The target is a DUF2511 domain-containing protein from Flavobacteriales.

Target sequence: MKTLYYSLLFLVFTVSCNSSSQHNVLKFTKLEYGEKWPFSVEEIEVYCSGYKEIYCKADNGKIYALNGSAKGASRNNPAISKIEEIWLDDPNWAGLKIPYGDFITKGLELCESK

Starting antibody Fv, with heavy (HC) and light (LC) chains each numbered sequentially: VH: QVQLQESGAELVRPGASVKLSCKASGYTFTSSRMNWVKQRPGQGLEWIGNINPSNGNTNYNQKFKDKATLTVDKSSNTAYIQLSSPTSEDSAVYYCTRMHKGYFYWGQGTTLTVSA VL: DIQLTQSPALMSASPGEKVTMTCSASSSVYRLYWYQQKPRSSPKPWIYLTSNLVSGVPARFSGSGSGTSYSLTISSMEAEDAATYYCQQLSSYLLTFGGGTKLELK

Backbone model:
Amino acid sequence: MKTLYYSLLFLVFTVSCNSSSQHNVLKFTKLEYGEKWPFSVEEIEVYCSGYKEIYCKADNGKIYALNGSAKGASRNNPAISKIEEIWLDDPNWAGLKIPYGDFITKGLELCESK
Amino acid sequence: QVQLQESGAELVRPGASVKLSCKASGYTFTSSRMNWVKQRPGQGLEWIGNINPSNGNTNYNQKFKDKATLTVDKSSNTAYIQLSSPTSEDSAVYYCTRMHKGYFYWGQGTTLTVSA
Amino acid sequence: DIQLTQSPALMSASPGEKVTMTCSASSSVYRLYWYQQKPRSSPKPWIYLTSNLVSGVPARFSGSGSGTSYSLTISSMEAEDAATYYCQQLSSYLLTFGGGTKLELK
């Protein structure tokens, strides 16, 4: 009985932790997006910081600036990598990159919920 | 310089299958999809579909999937549109268009007339 | 599928007037193009990727917008600007055209 109760509490706590991650971070995956996925990494976590600055942390451990505000604010910050390092060419449209503006739009909603 | 040269004007009887061509030059033919666009007299532009020249994969506007068949001949750098069972509704100018470096290039258009 | 709605369908302007026409998308788009078409001519690329003027397009033209709302503006109408203007978006592998705005000289 005590062991079963502990297992149920652990499960509930794990679910609560996953739910609370939506307050400050949005997670996006290659699996979810399929052919629309714009990056060479498989997973990113998008967040808002500063004044409407949109960043993502990729599963390679690096942080990228996504929009102009973030790029300007992080211009001299060596901890922030350039998105061009992981930003894929569009296989259907020669000379274009696969667009990622959806992540900026959704990231800006995080700024407003603060 | 990217150029798209379309075949000449066609006059066909209803039901006689017709095949229009678009010859590409000035770029690597297999590097981007070739699109086809229909415009009836006095009407807007309708996207018919496109084809990936490298593997022949096609995407169709649902409206045209039973009307149009898109193919390519890589050896001649030519894309084709075949129209099955033409009717007067198929009388239009047909354009080919493709992207190169963020910019769409257009053929001059082929006028198809389907006689009553 | 994304639908593009251009407004107005028909408009007129006198020489020197400012002209603004709009292209609205049913969901967010990111790669938006404008074409100018005159009678008996193929569509001519006019503005690419929202705001970039095609070489040879007069500086009085501009494009703007994001998300679901885009516009083409002529700062001062000239007679040669009378034409039909189409917006177009591209997704992963397909194109969508707006219905067009016919601009007439008044």

All structures and binding outcomes here are computational predictions, and none has been measured.

## Step 1: HC K101E

With HC K101E, predicted affinity falls sharply, so the starting design remains the template. In CDR-H3, K101 makes a backbone-to-backbone hydrogen bond with target A94, whereas the variant cannot be placed reliably. Glutamate has the same backbone groups, so the charge reversal may be responsible, perhaps because acidic residues such as target D90 lie in this region.

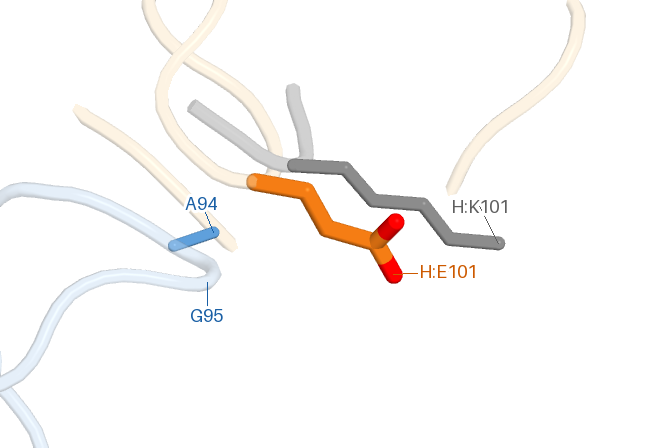
HC K101E laid onto the template's pose near target A94 and G95, with the old side chain gray, the new one orange and target residues blue. Dashes in these pictures mark polar contacts in a single prediction; the text counts only contacts that most of the models share.

## Step 2: LC L49Y

LC L49Y is predicted to bind far more weakly and is dropped. The CDR-L2 leucine rests against target L96, a natural hydrophobic pairing. With tyrosine, no convincing binding mode emerges; its long, rigid ring may not fit the same space.

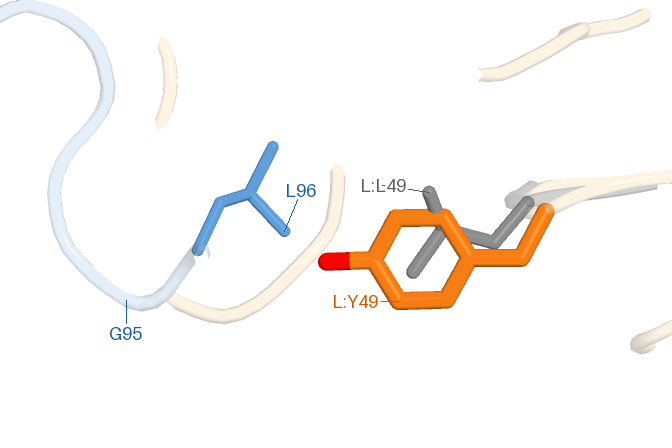
LC L49Y overlaid on the template's pose beside target G95 and L96.

## Step 3: LC S92Y

LC S92Y outperforms the starting design in silico and becomes the template. The backbone of this CDR-L3 serine hydrogen-bonds to target N92 and W93. Tyrosine keeps the bond to W93, gives up the one to N92 and packs against target K36. An aromatic ring suits lysine's long hydrocarbon stem, and this added contact plausibly explains the gain.

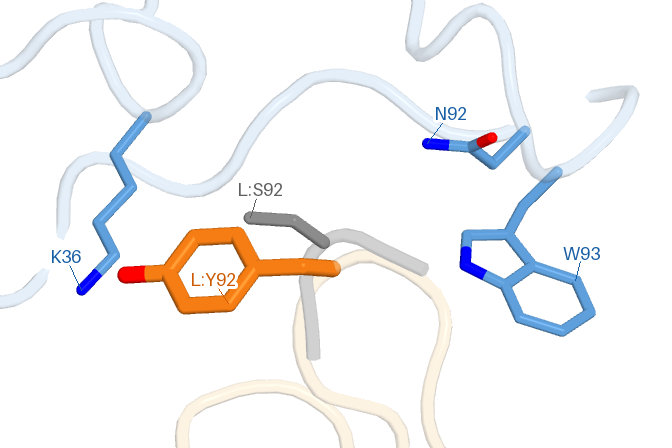
LC S92Y with target K36, N92 and W93.

## Step 4: LC L90R

Predicted affinity falls steeply with LC L90R, and the template stays. L90, in CDR-L3, lies against the indole ring of target W93, while the arginine variant has no dependable pose. Arginine can stack on tryptophan, but here it probably forces a long, charged group into a space suited to a compact hydrophobic one.

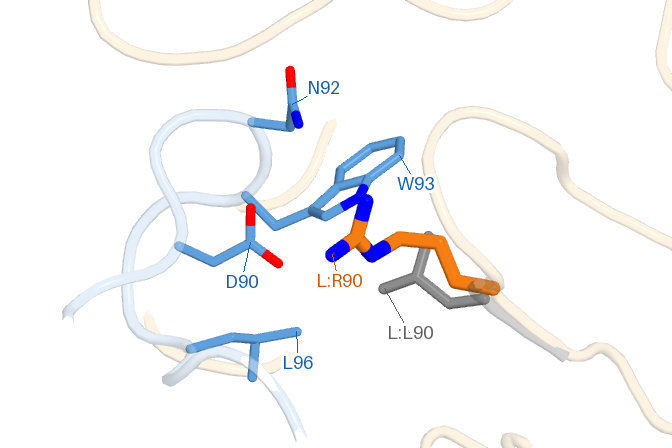
LC L90R superimposed on the template's pose, with target D90, N92, W93 and L96.

## Step 5: LC Y30V

LC V30, introduced by the change Y30V, leaves predicted affinity about level and is not adopted. The CDR-L1 tyrosine covers target P99 and the helix residues G101 and D102, and hydrogen-bonds to the D102 backbone. Valine retains only the P99 contact, which suggests that reaching the helix adds little.

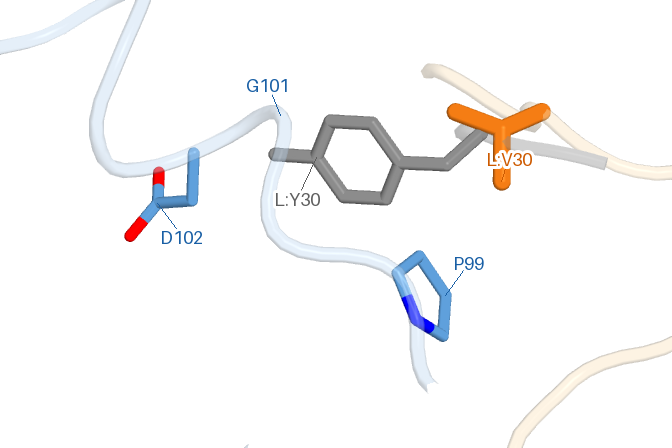
LC Y30V beside target P99, G101 and D102.

## Step 6: LC R31V

LC R31V is predicted to bind more weakly, so arginine stays. From CDR-L1, R31 forms a salt bridge with target D90, hydrogen-bonds to the target K97 backbone and packs against target L96 and P99. Short, uncharged valine makes no lasting contact.

Nearby, LC Y30 loses its contact with target G101 and its bond to D102, and target L96 trades LC L49 for LC L90. Arginine appears both to anchor this region and to position its neighbors.

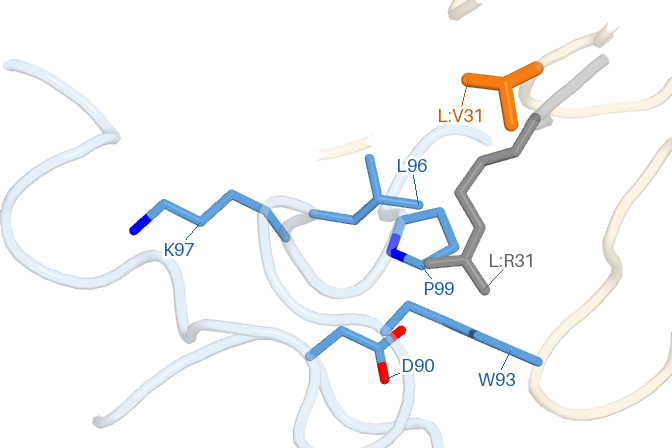
LC R31V with target D90, W93, L96, K97 and P99.

## Step 7: HC G102L

HC G102L performs much like the template in silico and is not kept. The CDR-H3 glycine shares a backbone hydrogen bond with target A94. Leucine loses it and only grazes target G95 and L96, while HC M99 also loses contact with A94. These contacts seem dispensable, and the extra bulk brings no evident benefit.

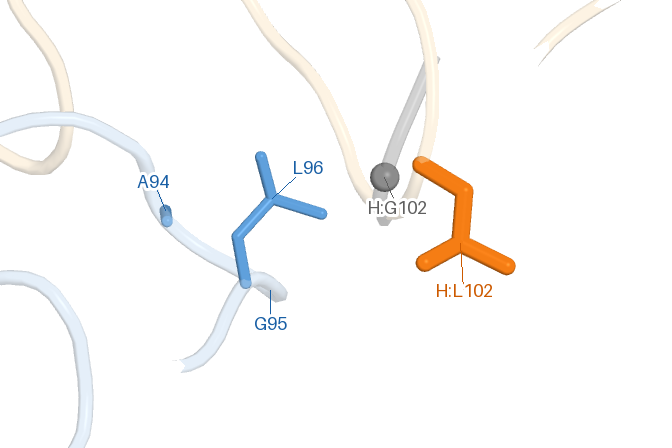
HC G102L near target A94, G95 and L96.

## Step 8: LC Y92P

LC Y92P is far inferior by the score and is discarded. Tyrosine supplies packing against target K36 and a backbone hydrogen bond to target W93; with proline, the binding mode is uncertain. Proline lacks both the aromatic ring and the backbone NH, and its restricted geometry may distort CDR-L3.

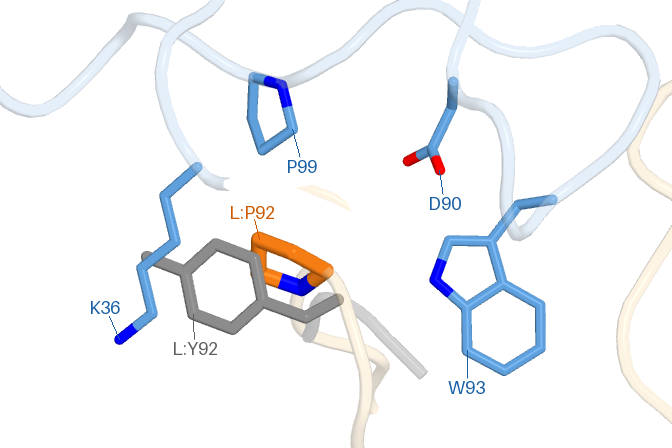
LC Y92P with target K36, D90, W93 and P99.

## Step 9: HC S32K

With HC S32K, the antibody is predicted to bind much more weakly, and serine is retained. This CDR-H1 residue only brushes target N92 and A94, yet the lysine variant yields no reliable complex. Such light contacts do not explain the loss, though a long, charged side chain may crowd the target loop.

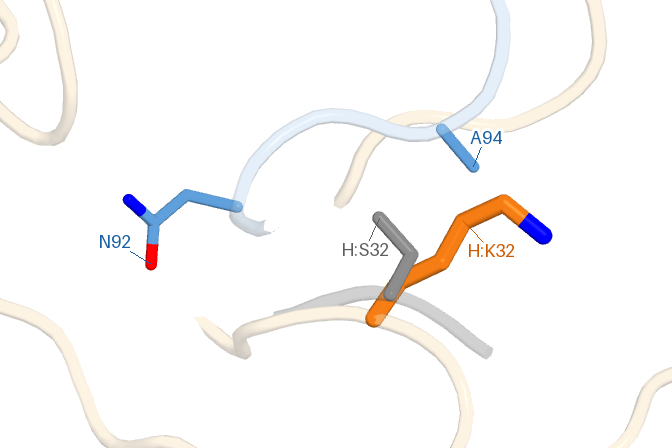
HC S32K near target N92 and A94.

## Step 10: HC R33N

HC R33N underperforms badly in silico, leaving the template as it was. R33, in CDR-H1, hydrogen-bonds to target N92 and packs against both N92 and W93. The asparagine variant cannot be positioned with confidence. Although it can form hydrogen bonds, asparagine probably lacks the reach and broad surface to engage both residues.

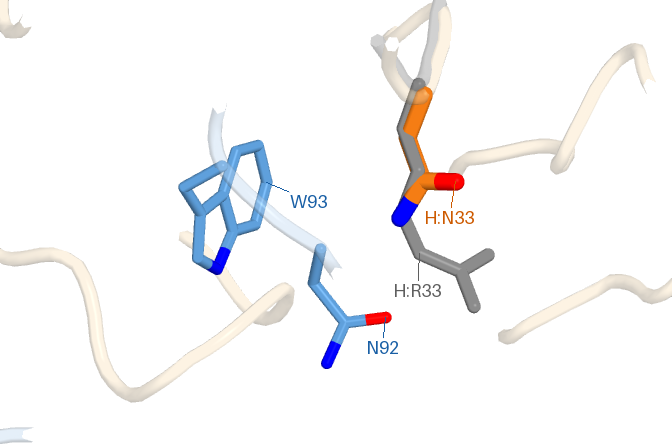
HC R33N laid onto the template's pose at target N92 and W93.

## Step 11: LC Y92F

Predicted affinity falls with LC Y92F, so tyrosine stays. Phenylalanine preserves the packing against target K36 and the backbone bond to target W93, and even restores the bond to target N92. Elsewhere, HC G102 loses its bond to target A94, but that loss was tolerated in step 7. The comparison favors the tyrosine hydroxyl, although the contacts do not show why.

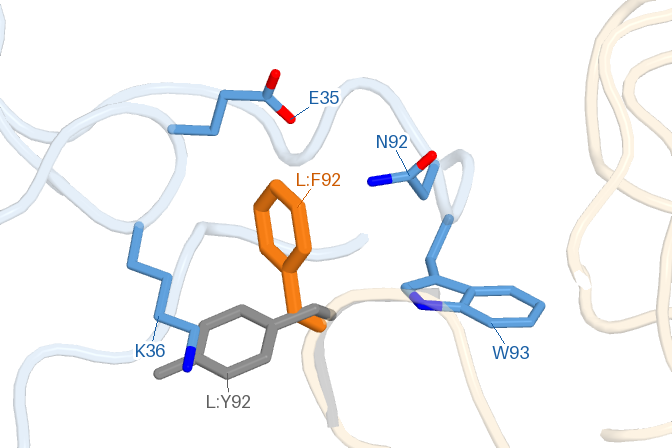
LC Y92F with target E35, K36, N92 and W93.

## Step 12: HC N50E

HC N50E lowers predicted affinity greatly and is set aside. The CDR-H2 asparagine sits just within reach of target W93, and the glutamate variant has no trustworthy pose. The contacts offer little explanation, but placing a carboxylate in the sheltered space near the indole could carry a large desolvation cost.

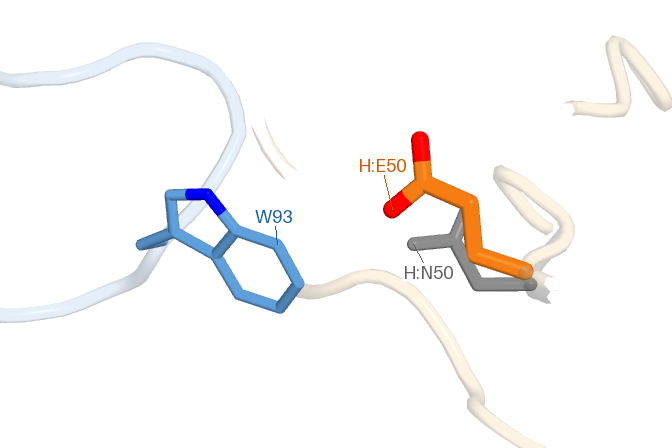
HC N50E overlaid on the template's pose beside target W93.

## Step 13: HC M99V

HC M99V is predicted to bind more tightly and joins LC S92Y in the template. The CDR-H3 methionine contacts target W93, A94 and L96, and valine keeps W93 and L96. HC F104 loses contact with W93, while LC Y92 gains contact with target P99. A compact, less flexible hydrophobic side chain may let the target loop settle more favorably between the chains.

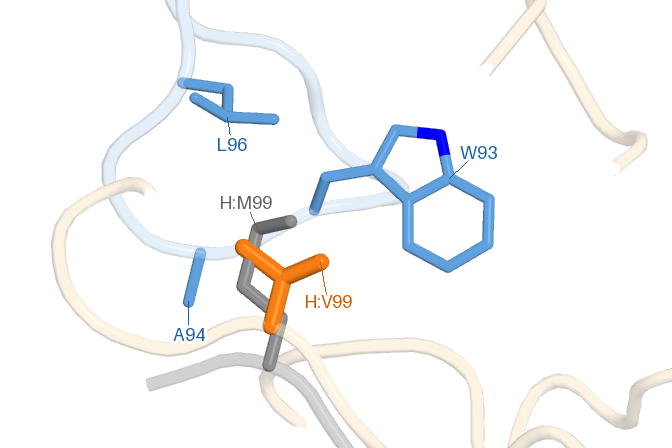
HC M99V with target W93, A94 and L96.

## Step 14: HC G102S

Predicted affinity is essentially unchanged by HC G102S, and glycine remains. In this template, glycine only skims target A94, G95 and L96, and serine does the same. Together with the leucine result, this suggests a tolerant position whose side chain contributes little.

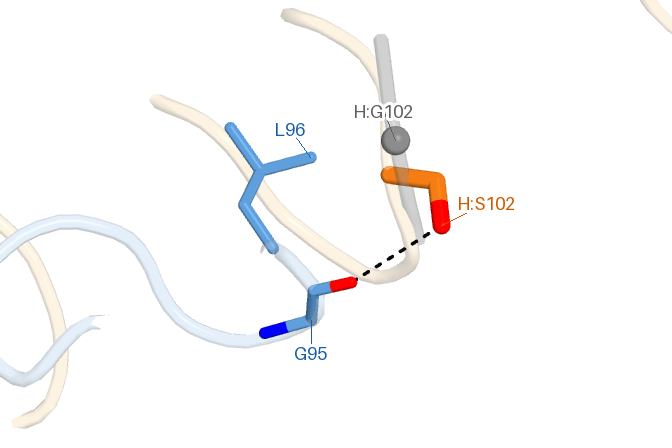
HC G102S near target G95 and L96.

## Step 15: LC Y33F

LC Y33F is superior by the score and is carried forward with LC S92Y + HC M99V. Both rings at this CDR-L1 position make only marginal contact with target L96, and LC Y30 loses its contact with target P99. The contacts do not account for the gain. One possibility is that removing the hydroxyl suits the nonpolar surroundings of L96.

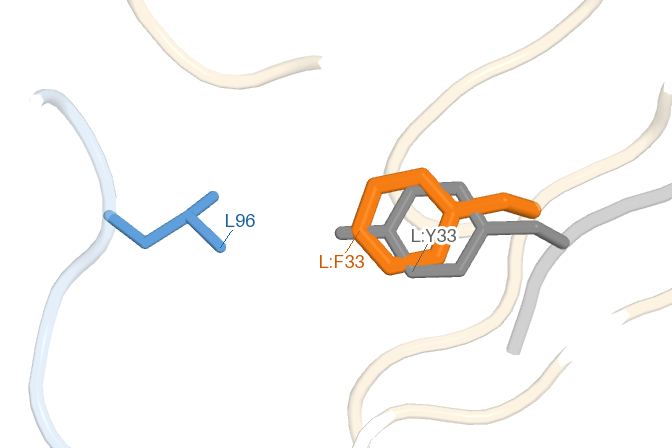
LC Y33F beside target L96.

## Step 16: LC R31V

On the current template, LC R31V is predicted to bind far more weakly and is again dropped. Valine holds no stable contact, forfeiting the salt bridge to target D90, the bond to the target K97 backbone and packing against target P99. LC Y30 shifts from target G101 to W87, L96 and K97, and LC L49 loses target L96. These new tyrosine contacts evidently cannot replace the arginine.

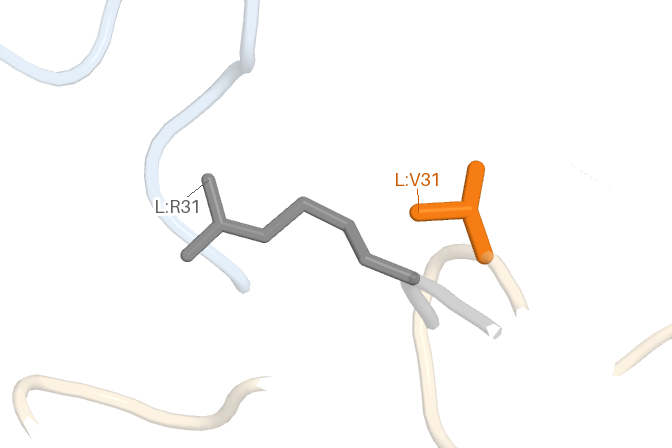
LC R31V, with the earlier binder laid onto the new pose and no target residue close enough to draw.

## Step 17: LC Y93V

LC Y93V underperforms in silico, and the template stands. The CDR-L3 tyrosine hydrogen-bonds to target E35 and packs against target N92; valine keeps only the packing. HC S32 and HC R33 also lose bonds to the N92 backbone, and R33 loses contact with target W93.

New contacts from HC K101, LC Y30 and LC S91, to target G95, P99 and W93 respectively, do not compensate. Tyrosine's reach to E35 may help align the whole interface.

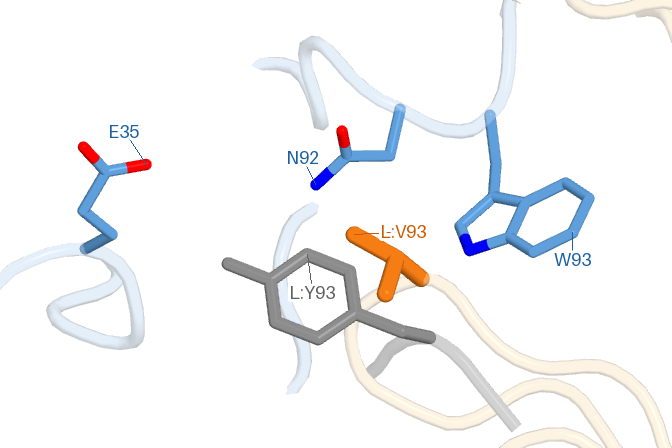
LC Y93V with target E35, N92 and W93.

## Step 18: HC V99G

With HC V99G, predicted affinity falls, so valine is kept. Its packing against target W93 and L96 gives way to a faint contact with target A94, although HC F104 returns to W93. Glycine probably leaves a cavity and loosens the loop. Of the residues tried here, valine seems best sized, with methionine larger than needed and glycine too small.

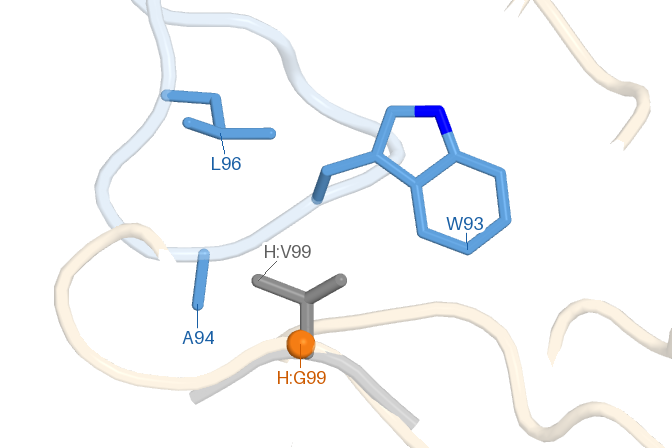
HC V99G with target W93, A94 and L96.

## The resulting design

The best design carries LC S92Y + HC M99V + LC Y33F. It is predicted to bind far more tightly than the starting antibody, and its interface is modelled with confidence.

Final sequences: VH: QVQLQESGAELVRPGASVKLSCKASGYTFTSSRMNWVKQRPGQGLEWIGNINPSNGNTNYNQKFKDKATLTVDKSSNTAYIQLSSPTSEDSAVYYCTRVHKGYFYWGQGTTLTVSA VL: DIQLTQSPALMSASPGEKVTMTCSASSSVYRLFWYQQKPRSSPKPWIYLTSNLVSGVPARFSGSGSGTSYSLTISSMEAEDAATYYCQQLSYYLLTFGGGTKLELK

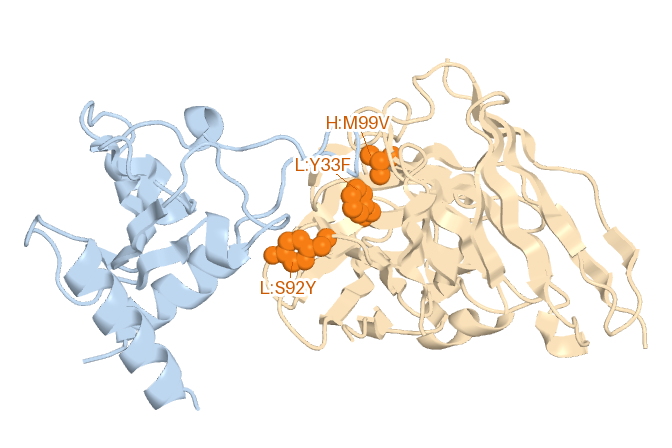
The whole final complex, with the target pale blue, the binder pale orange and side chains that differ from the start as orange spheres.

## What the predictions favor

The interface centers on the target loop from D90 to P99. Around target W93 and L96, the predictions favor compact hydrophobic side chains: valine at HC 99 and leucine at LC 90 and LC 49, with phenylalanine nearby at LC 33.

They also favor long polar side chains in specific places. LC R31 pairs with target D90 and the K97 backbone, while HC R33 engages target N92 and W93. Tyrosines at LC 92 and LC 93 extend the interface to target K36 and E35, respectively. Small HC S32, which bonds to the target N92 backbone in the final model, and HC K101, whose backbone meets target A94, are also worth preserving. HC 102 and LC 30 tolerate the substitutions tried.

The predictions argue against glutamate at HC 50 or HC 101, long positive side chains at HC 32 or LC 90, a bulky ring at LC 49, and proline or phenylalanine at LC 92. They likewise disfavor shortening either arginine or LC Y93, or removing the side chain at HC 99.